The target is a bacterial macro domain-containing protein, and the binder is a nanobody (VHH).

Target sequence: MRKLNIVSGNILDYLSGIDAIVNSANKYMTSGSGVSGAIYKAANKEKLEAYCKENYRILMKTNEVRITPGFDLGIDIIHIYTPKFLKEKEPIQMLLDAYSILLKVASEKGYKNIVTVSLGTGVHGYKHEDVAKPVLGLIKDYLKYSDASFSITLVLSTEDIRDLYINYLN

Starting nanobody: EVQLVESGGGLVQAGGSLRLSCVASGIDVEEHVLAWYRQPPGNERDWVATIMIGNTLYADSVKGRFTVSRDNAKNTLYLQMNSLEPEDTATYYCWDQLNLIWGQGTLVTVSS

In silico complex, binder last:
Amino acid sequence: MRKLNIVSGNILDYLSGIDAIVNSANKYMTSGSGVSGAIYKAANKEKLEAYCKENYRILMKTNEVRITPGFDLGIDIIHIYTPKFLKEKEPIQMLLDAYSILLKVASEKGYKNIVTVSLGTGVHGYKHEDVAKPVLGLIKDYLKYSDASFSITLVLSTEDIRDLYINYLN
Amino acid sequence: EVQLVESGGGLVQAGGSLRLSCVASGIDVEEHVLAWYRQPPGNERDWVATIMIGNTLYADSVKGRFTVSRDNAKNTLYLQMNSLEPEDTATYYCWDQLNLIWGQGTLVTVSS
């Protein structure tokens, strides 16, 4: 497996060989809409929400990472509450911090293969054309020093967005 | 182990210039993602700038006045600060974006 894989489609279709799936969480750690809602449904919404309520009683802070079992997914879920573009003084840097914290936690947990969506680019208001270059720069630098067996798969919603990211791999 | 050591801070008059250095060990600054932050007295740390492969990002408050650069032979990150204002008074920190490691800081005081 390549260390960085940039693909398009549904994140739930890319779970083969994956140790953990990244969820763009809300601060309450409840089922949301979109990809987050699909992850909760696939994991078993009732079990996952009950687990979060029992084990994580304090609201998530921006860029906080929390790990849960994936229940019916069979892999761990890495929950991260990403910054909102309009609420942050320095939104691009705050998003880079989100990726740095995600990658550090994945390393500390010993995950070898993770799959994620583009953080912050949905309802949190980040635009792909603004974040693709700096985010890929950070990921490339991380992969230069990471374990040789580590891989990350970035799943983008459309082929056009995937191609935008591929063009910034340089 | 990663270590970052800042230097070059001091007292400077408004309108002046100062260059800060961050000497790194345990990483190569050439292609590593590094940042400068600052902490004004009694306030939280504020982001200043980030340098990465092919891209440098600046906070709006310092754009056009501050420049980040690196000297790969000395494994050193620099912050060139021009047109300094009293509001730039802070302890300046070097930050390793990936290892989440801070330097010890260097104090810059801008007098009016």
């Amino acid at each position: 497996m390549r260390k960085l894989n940039i693909v398009s489609g549904n994140i739930l279709d890319y779970l083969s060989g994956i140790d953990a799936i990244v969820n763009s969480a809300n601060k309450y750690m409840t089922s949301g809409s979109g990809v987050s809602g699909a992850i909760y449904k696939a994991a078993n919404k009732e079990k996952l929400e009950a687990y979060c309520k029992e084990n994580y009683r304090i609201l998530m802070k921006t860029n906080e990472v929390r790990i849960t079992p994936g229940f019916d997914l069979g892999i761990d879920i890495i929950h991260i509450y990403t910054p909102k573009f309009l609420k942050e003084k320095e939104p691009i840097q705050m998003l880079l911090d989100a990726y740095s914290i995600l990658l550090k936690v994945a390393s500390e947990k010993g995950y070898k293969n993770i799959v994620t969506v583009s953080l912050g680019t949905g309802v949190h208001g980040y635009k792909h054309e603004d974040v693709a270059k700096p985010v890929l720069g950070l990921i490339k630098d991380y992969l230069k020093y990471s374990d040789a067996s580590f891989s990350i798969t970035l799943v983008l919603s459309t082929e056009d967005i995937r191609d935008l990211y591929i063009n910034y791999l340089n | 182990e990663v270590q970052l050591v800042e230097s070059g801070g001091g007292l400077v008059q408004a309108g002046g210039s100062l260059r800060l250095s961050c000497v790194a060990s345990g990483i190569d600054v050439e292609e590593h993602v590094l940042a400068w932050y600052r902490q004004p007295p009694g306030n939280e740390r504020d982001w200043v700038a980030t340098i990465m492969i092919g891209n440098t990002l600046y906070a709006d408050s310092v754009k056009g006045r501050f420049t980040v650069s690196r000297d790969n032979a000395k494994n050193t990150l620099y912050l060139q600060m021009n047109s300094l204002e009293p509001e730039d008074t802070a302890t300046y920190y070097c930050w390793d974006q990936l290892n989440l490691i801070w330097g010890q800081g260097t104090l810059v005081t801008v007098s009016s």

The site lies mainly on two helical stretches of the target, I92 to K104 and K133 to Y145, with K89 and E90 in an adjoining loop. It mixes hydrophobic residues such as P134 and L138 with polar and charged ones such as Q93, D97, D141 and K144. Numbering runs sequentially along each chain and follows no antibody scheme. All structures and binding changes here come from computation, not from lab measurements.

## Binder positions 28, 55 and 98

Could you say whether making D28->L, N55->F and L98->D together is likely to hurt the interaction with the target?

Yes, it likely hurts it badly, and no reliable complex is predicted. Beforehand, the binder's D28 grazes target Y145, N55 lies against target K133, and L98 packs against target L138, D141 and Y142. An aspartate at 98 would put a negative charge near acidic D141 and greasy L138, a plausible problem, but no replacement can be blamed alone.

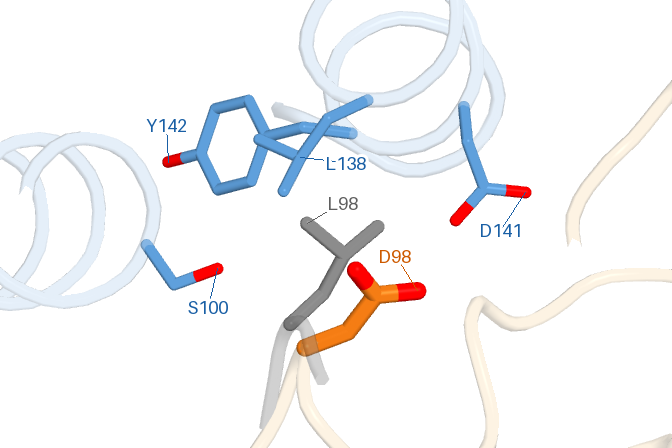
L98->D beside target S100, L138, D141 and Y142, with the old side chain gray, the new one orange and the target's residues blue. The close-ups each come from a single predicted structure, whose polar contacts are dashed; some don't hold up in repeat predictions, and the text doesn't count them.

## Binder position 52

How would you characterise the binding outcome of M52->L in CDR2?

Predicted binding is impaired. Both side chains rest on target P134, but the binder's G54 loses its backbone hydrogen bond to target K133. Branched leucine may fit this spot less comfortably than flexible methionine, so M52 stays.

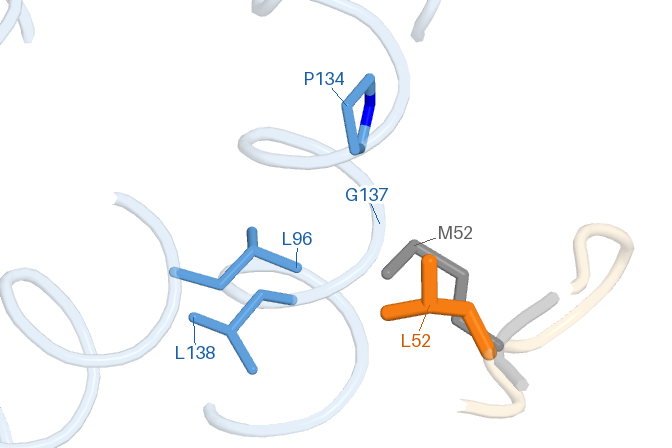
M52->L with target L96, P134, G137 and L138.

## Binder position 98

Would you agree that the L98->I candidate is a better binder than the running best?

Yes, it is predicted to bind far better, and it becomes the running best. This CDR3 residue meets target L138, D141 and Y142 both before and after, so the contacts do not explain the gain. Isoleucine branches closer to the backbone, which may improve the fit or steady the loop.

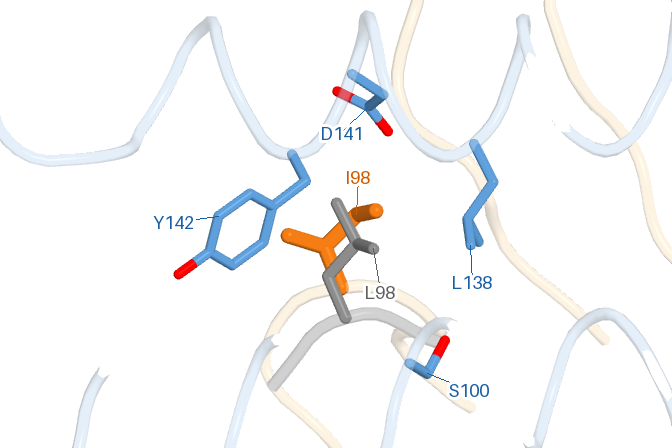
L98->I with target S100, L138, D141 and Y142.

## Binder positions 31, 32 and 100

Do E31->Y, H32->M and L100->T together bring about stronger binding than that of the running best?

No, predicted binding weakens sharply, with no trustworthy pose. In the running best, E31 forms a salt bridge with target K144, H32 packs against and hydrogen-bonds to target D141 and Y145, and L100 leans on target K104. The replacements remove a charge, a polar ring and some hydrophobic surface at once, so their separate costs are unknown.

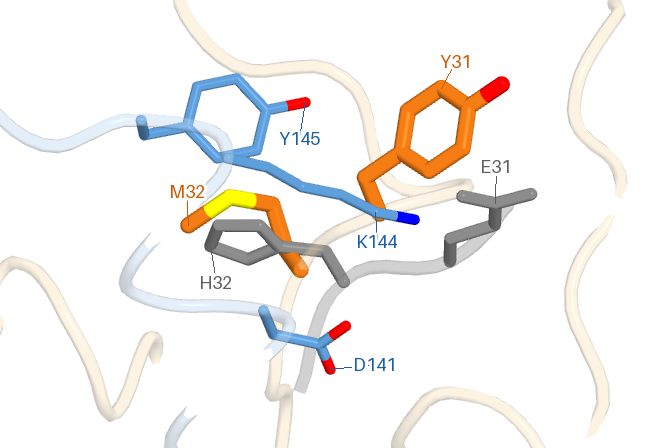
E31->Y and H32->M with target D141, K144 and Y145.

## Binder position 33

Is V33->S in CDR1 a neutral change as far as binding goes?

Yes, it is predicted to be about neutral, and V33 stays. Serine keeps the backbone hydrogen bond to target D141 and trades valine's packing on target L138 and D141 for a side-chain hydrogen bond to D141. Elsewhere, binder Y37 gains a bond to target D97 and binder I53 settles against D141, while binder H32 loses D141 and G54 loses its bond to target K133. These shifts appear to cancel.

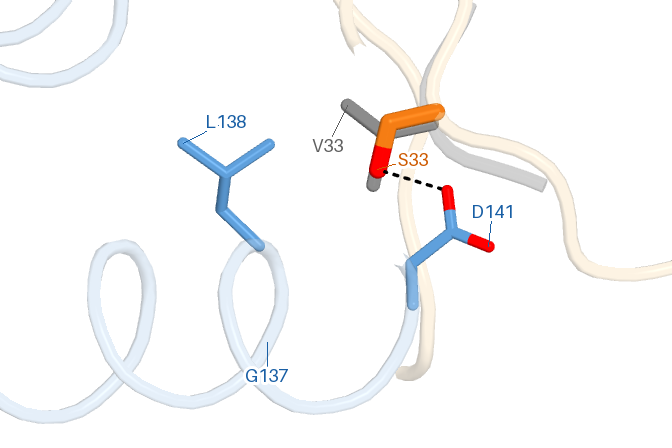
V33->S with target G137, L138 and D141.

## Binder position 54

Could you tell me whether G54->V in CDR2 is likely to hurt the interaction?

Yes, it likely does, and G54 is retained. Valine keeps the backbone hydrogen bond to target K133 and adds packing there, but binder H32 loses target D141 and binder M52 loses target G137. Glycine may allow a loop shape that valine strains.

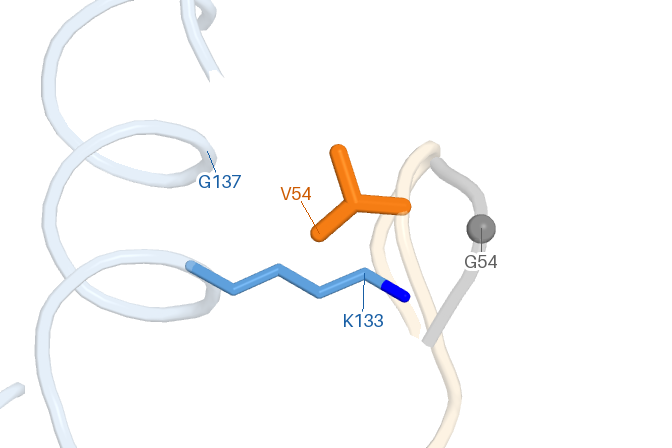
G54->V with target K133 and G137.

## Binder position 97

What is the binding outcome of Q97->Y in CDR3?

Binding is predicted to be severely impaired. The binder's glutamine hydrogen-bonds to target Q93, D97 and S100 and packs against target L138. Tyrosine keeps Q93, L138 and a backbone bond to S100, but loses the side-chain bonds to D97 and S100. A slim amide that both donates and accepts hydrogen bonds seems to suit this polar cluster much better than a ring.

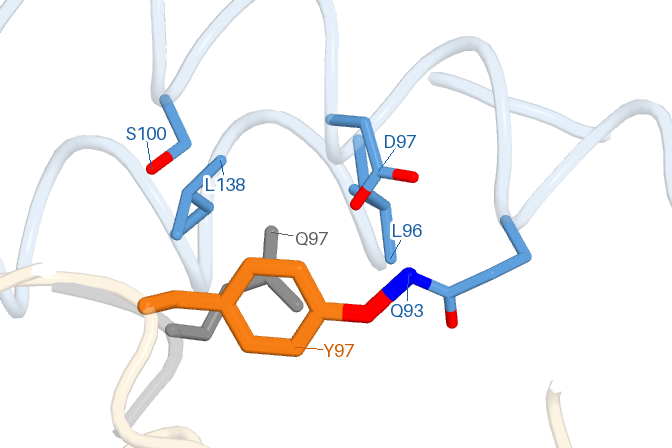
Q97->Y with target Q93, L96, D97, S100 and L138.

## Binder position 98 again

Suppose someone claims that I98->F binds better than the running best: would you agree?

No, it is predicted to bind worse, so I98 stays. Phenylalanine keeps target L138, D141 and Y142 and reaches Y145, while binder Y37 and M52 also gain contacts. However, binder E31 loses its salt bridge to target K144, and H32 parts from D141. The larger ring may displace CDR1.

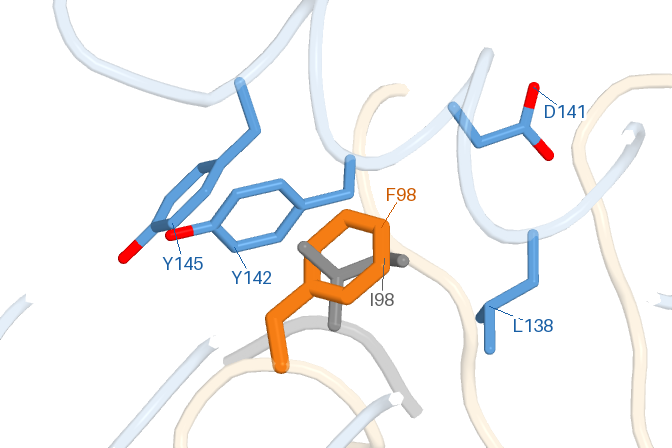
I98->F with target L138, D141, Y142 and Y145.

## Binder position 33 again

Does V33->K bring about stronger binding than that of the running best?

No, modelled binding weakens greatly, and no dependable pose emerges. Lysine might seem a natural partner for target D141, but valine already sits against that residue and L138, with its backbone bonded to D141. There is probably too little room for a long, charged side chain.

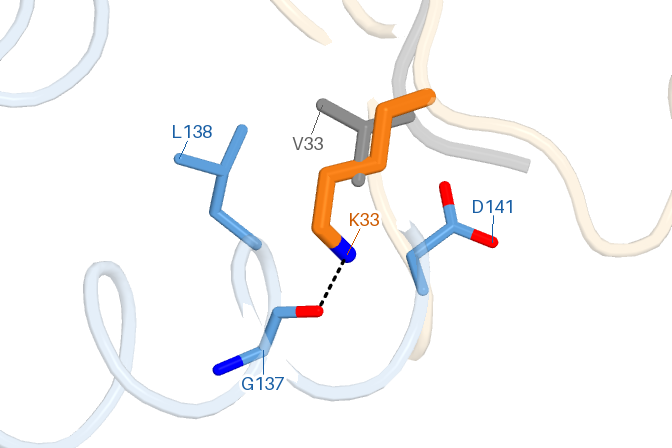
V33->K with target G137, L138 and D141.

## Binder position 55

Is N55->L in CDR2 a neutral change for binding?

No, it is predicted to be beneficial, and this candidate becomes the running best. Asparagine packs only against target K133, whereas leucine also reaches P134. The proline ring and the carbon stem of lysine offer a nonpolar surface, which plausibly suits leucine better than an amide.

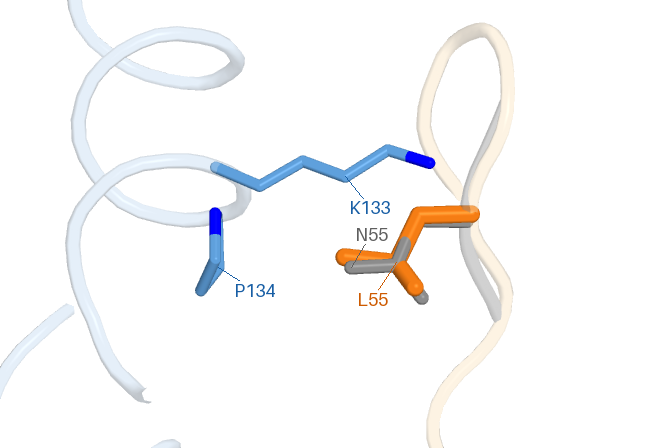
N55->L with target K133 and P134.

## Binder position 99

Could you let me know whether N99->W in CDR3 is likely to hurt the interaction?

Yes, it likely hurts it, and N99 remains. Asparagine only brushes target K104. Tryptophan instead lies against target Y145, and binder H32 loses its hydrogen bond to target D141. The bulky ring may crowd the area where CDR1 meets the helix.

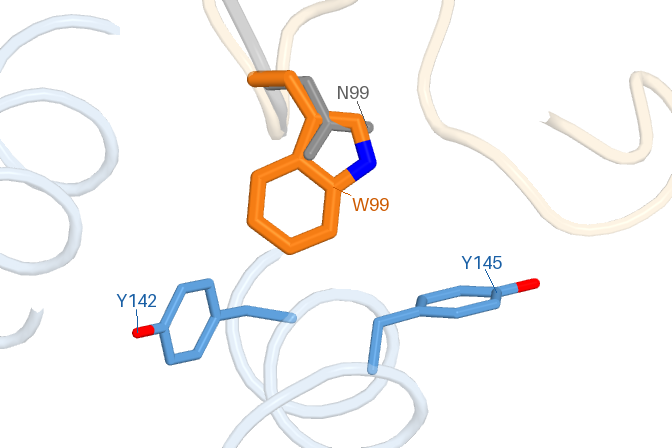
N99->W with target Y142 and Y145.

## Binder positions 28, 33 and 53

How would you characterise the outcome of D28->T, V33->S and I53->S together?

Predicted binding improves, and all three carry forward into the running best. Where D28 only grazes target Y145, T28 makes a backbone hydrogen bond to it. S33 swaps valine's packing on target D141 for a side-chain bond and keeps the backbone one. S53 bonds to D141 through both backbone and side chain, where I53 has no lasting contact. Binder D46 also gains a salt bridge to target K89, while H32 loses its bond to D141.

Small hydroxyl groups seem well matched to the D141 carboxylate. Still, V33->S alone is about neutral in an earlier background, and no single replacement can take the credit.

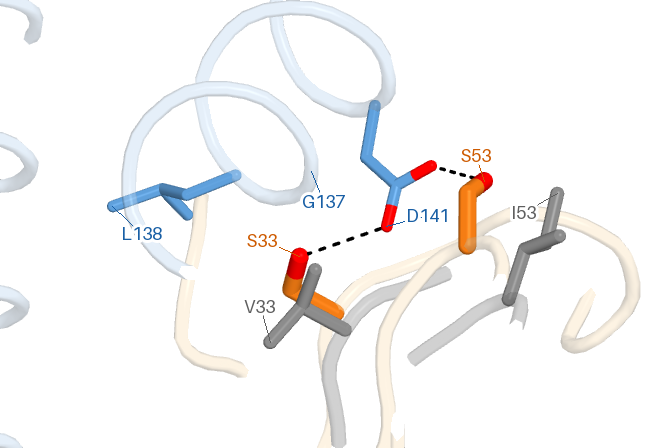
V33->S and I53->S with target G137, L138 and D141.

## Binder S33

Would you agree that the S33->I candidate binds better than the running best?

No, it is predicted to bind far worse. Isoleucine packs against target L138 and D141 but gives up serine's hydrogen bonds to D141. Although binder I98 reaches target Y145, T28 loses its bond to that residue and Y37 loses its bond to target Q93. The extra bulk may push the binder out of alignment.

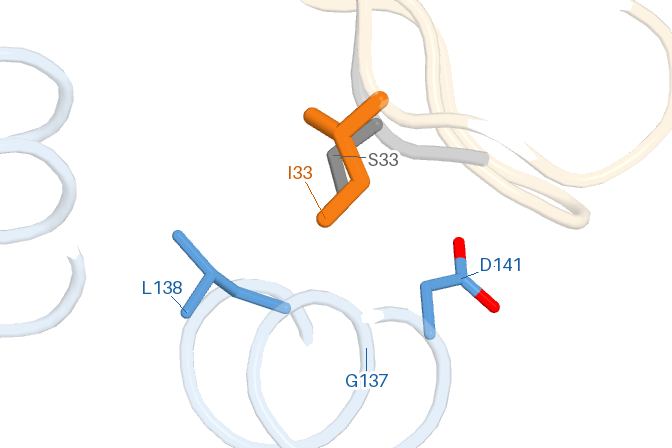
S33->I with target G137, L138 and D141.

## Binder positions 53, 97 and 98

Do S53->I, Q97->I and I98->L together give stronger binding than the running best?

No, computed binding weakens a great deal. I53 abandons target D141 and merely skims K144. I97 touches target L138 and keeps its backbone bond to target S100, but cannot make glutamine's side-chain bonds to target Q93, D97 and S100. L98 adds packing on S100 and L138, while binder T28 and Y37 lose their bonds to target Y145 and Q93. Trading hydrogen bonds for hydrophobic contact looks costly here, though the blame cannot be divided.

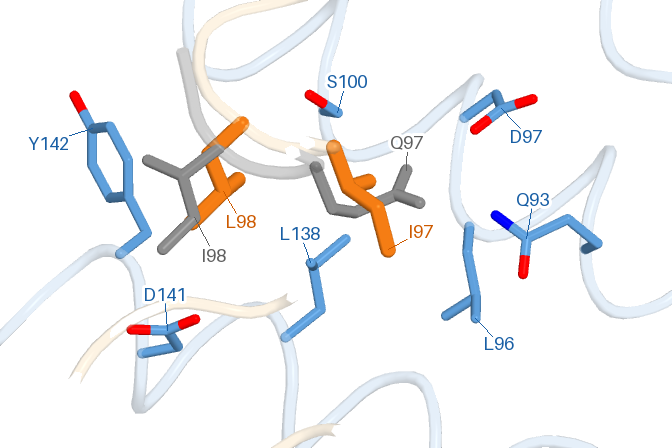
Q97->I and I98->L with target Q93, L96, D97, S100, L138, D141 and Y142.

## Binder S33 again

Is S33->R neutral as far as binding goes?

No, it is predicted to be strongly detrimental. Arginine forms no salt bridge with target D141 and loses serine's bonds to it, reaching instead along L138 to the backbone of target P134. Binder Y37 switches from target Q93 to D97, T28 loses target Y145, and M52 loses target G137. Like lysine, arginine seems too long for this position.

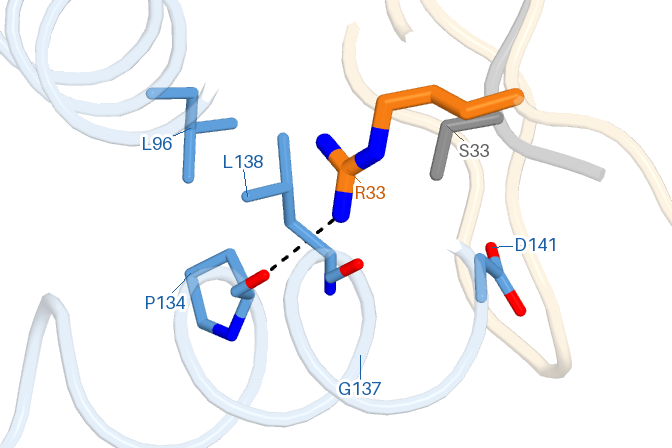
S33->R with target L96, P134, G137, L138 and D141.

## Another replacement at binder S33

Could you say whether S33->F is likely to hurt the interaction?

Yes, it likely hurts it severely, so S33 stays. The ring packs against target L96, G137 and L138, and the backbone bond to target D141 survives, but the hydroxyl's bond is gone. Binder T28, Y37 and D46 also lose their links to target Y145, Q93 and K89. A large side chain again appears to gain local packing at the expense of the wider fit.

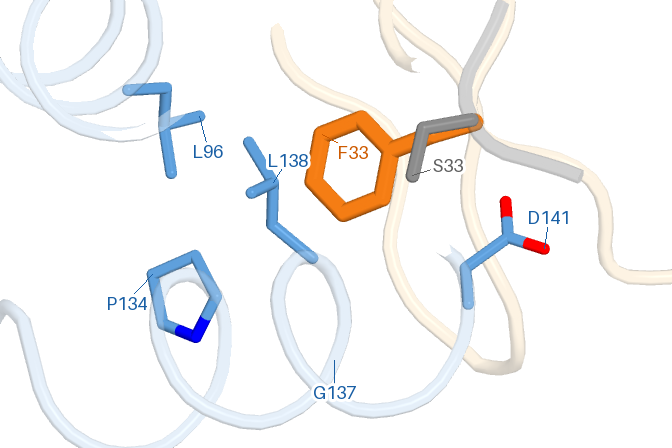
S33->F with target L96, P134, G137, L138 and D141.

## Binder position 28

What is the binding outcome of T28->E in CDR1?

Predicted binding is essentially unchanged, and T28 is kept. Both residues hydrogen-bond to target Y145 through their backbone, which may be why this side-chain swap matters little.

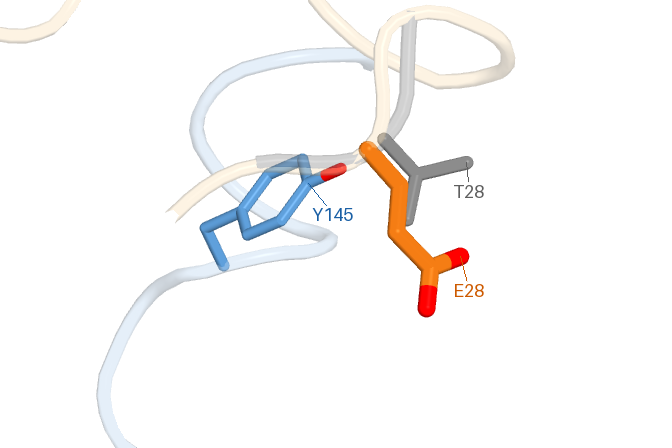
T28->E with target Y145.

## The overall best design

The best design carries D28->T, V33->S, I53->S, N55->L and L98->I. It has a confidently modelled interface and is predicted to bind far better than the starting nanobody.

Final sequence: EVQLVESGGGLVQAGGSLRLSCVASGITVEEHSLAWYRQPPGNERDWVATIMSGLTLYADSVKGRFTVSRDNAKNTLYLQMNSLEPEDTATYYCWDQINLIWGQGTLVTVSS

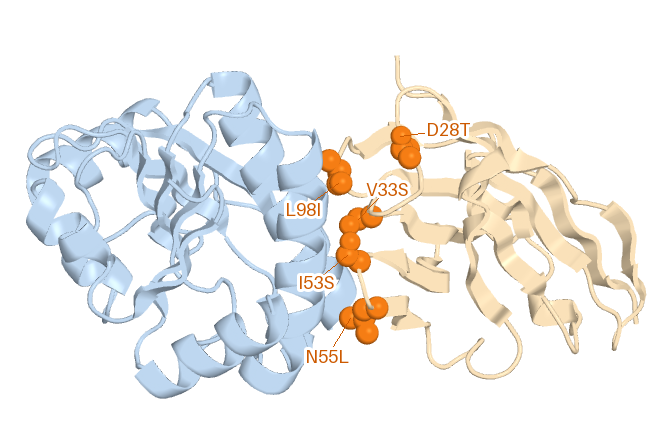
The final complex, with the target pale blue, the binder pale orange and the side chains that differ from the start as orange spheres.

## What this target wants from a binder

The predictions favor small hydrogen-bonding residues around target D141, supplied here by serines at binder positions 33 and 53. They also favor glutamine at binder 97 for the polar cluster of target Q93, D97 and S100, where framework Y37, W47 and T50 bond to Q93 as well.

For packing, they favor isoleucine at binder 98 beside target D141 and Y142, methionine at 52 against P134 and G137, and leucine at 55 over K133 and P134, with glycine kept at 54. At the edges, the best design retains E31 and D46 for salt bridges to target K144 and K89, H32 against Y145, and L100 against I101 and K104, though none of these is tested alone. Position 28 accepts threonine or glutamate.

The predictions argue against anything larger than valine at binder 33, even a positive residue near D141, against aromatic rings at 97, 98 or 99, and against giving up glutamine's hydrogen bonds. Added bulk repeatedly makes new contacts on this target while lowering predicted binding.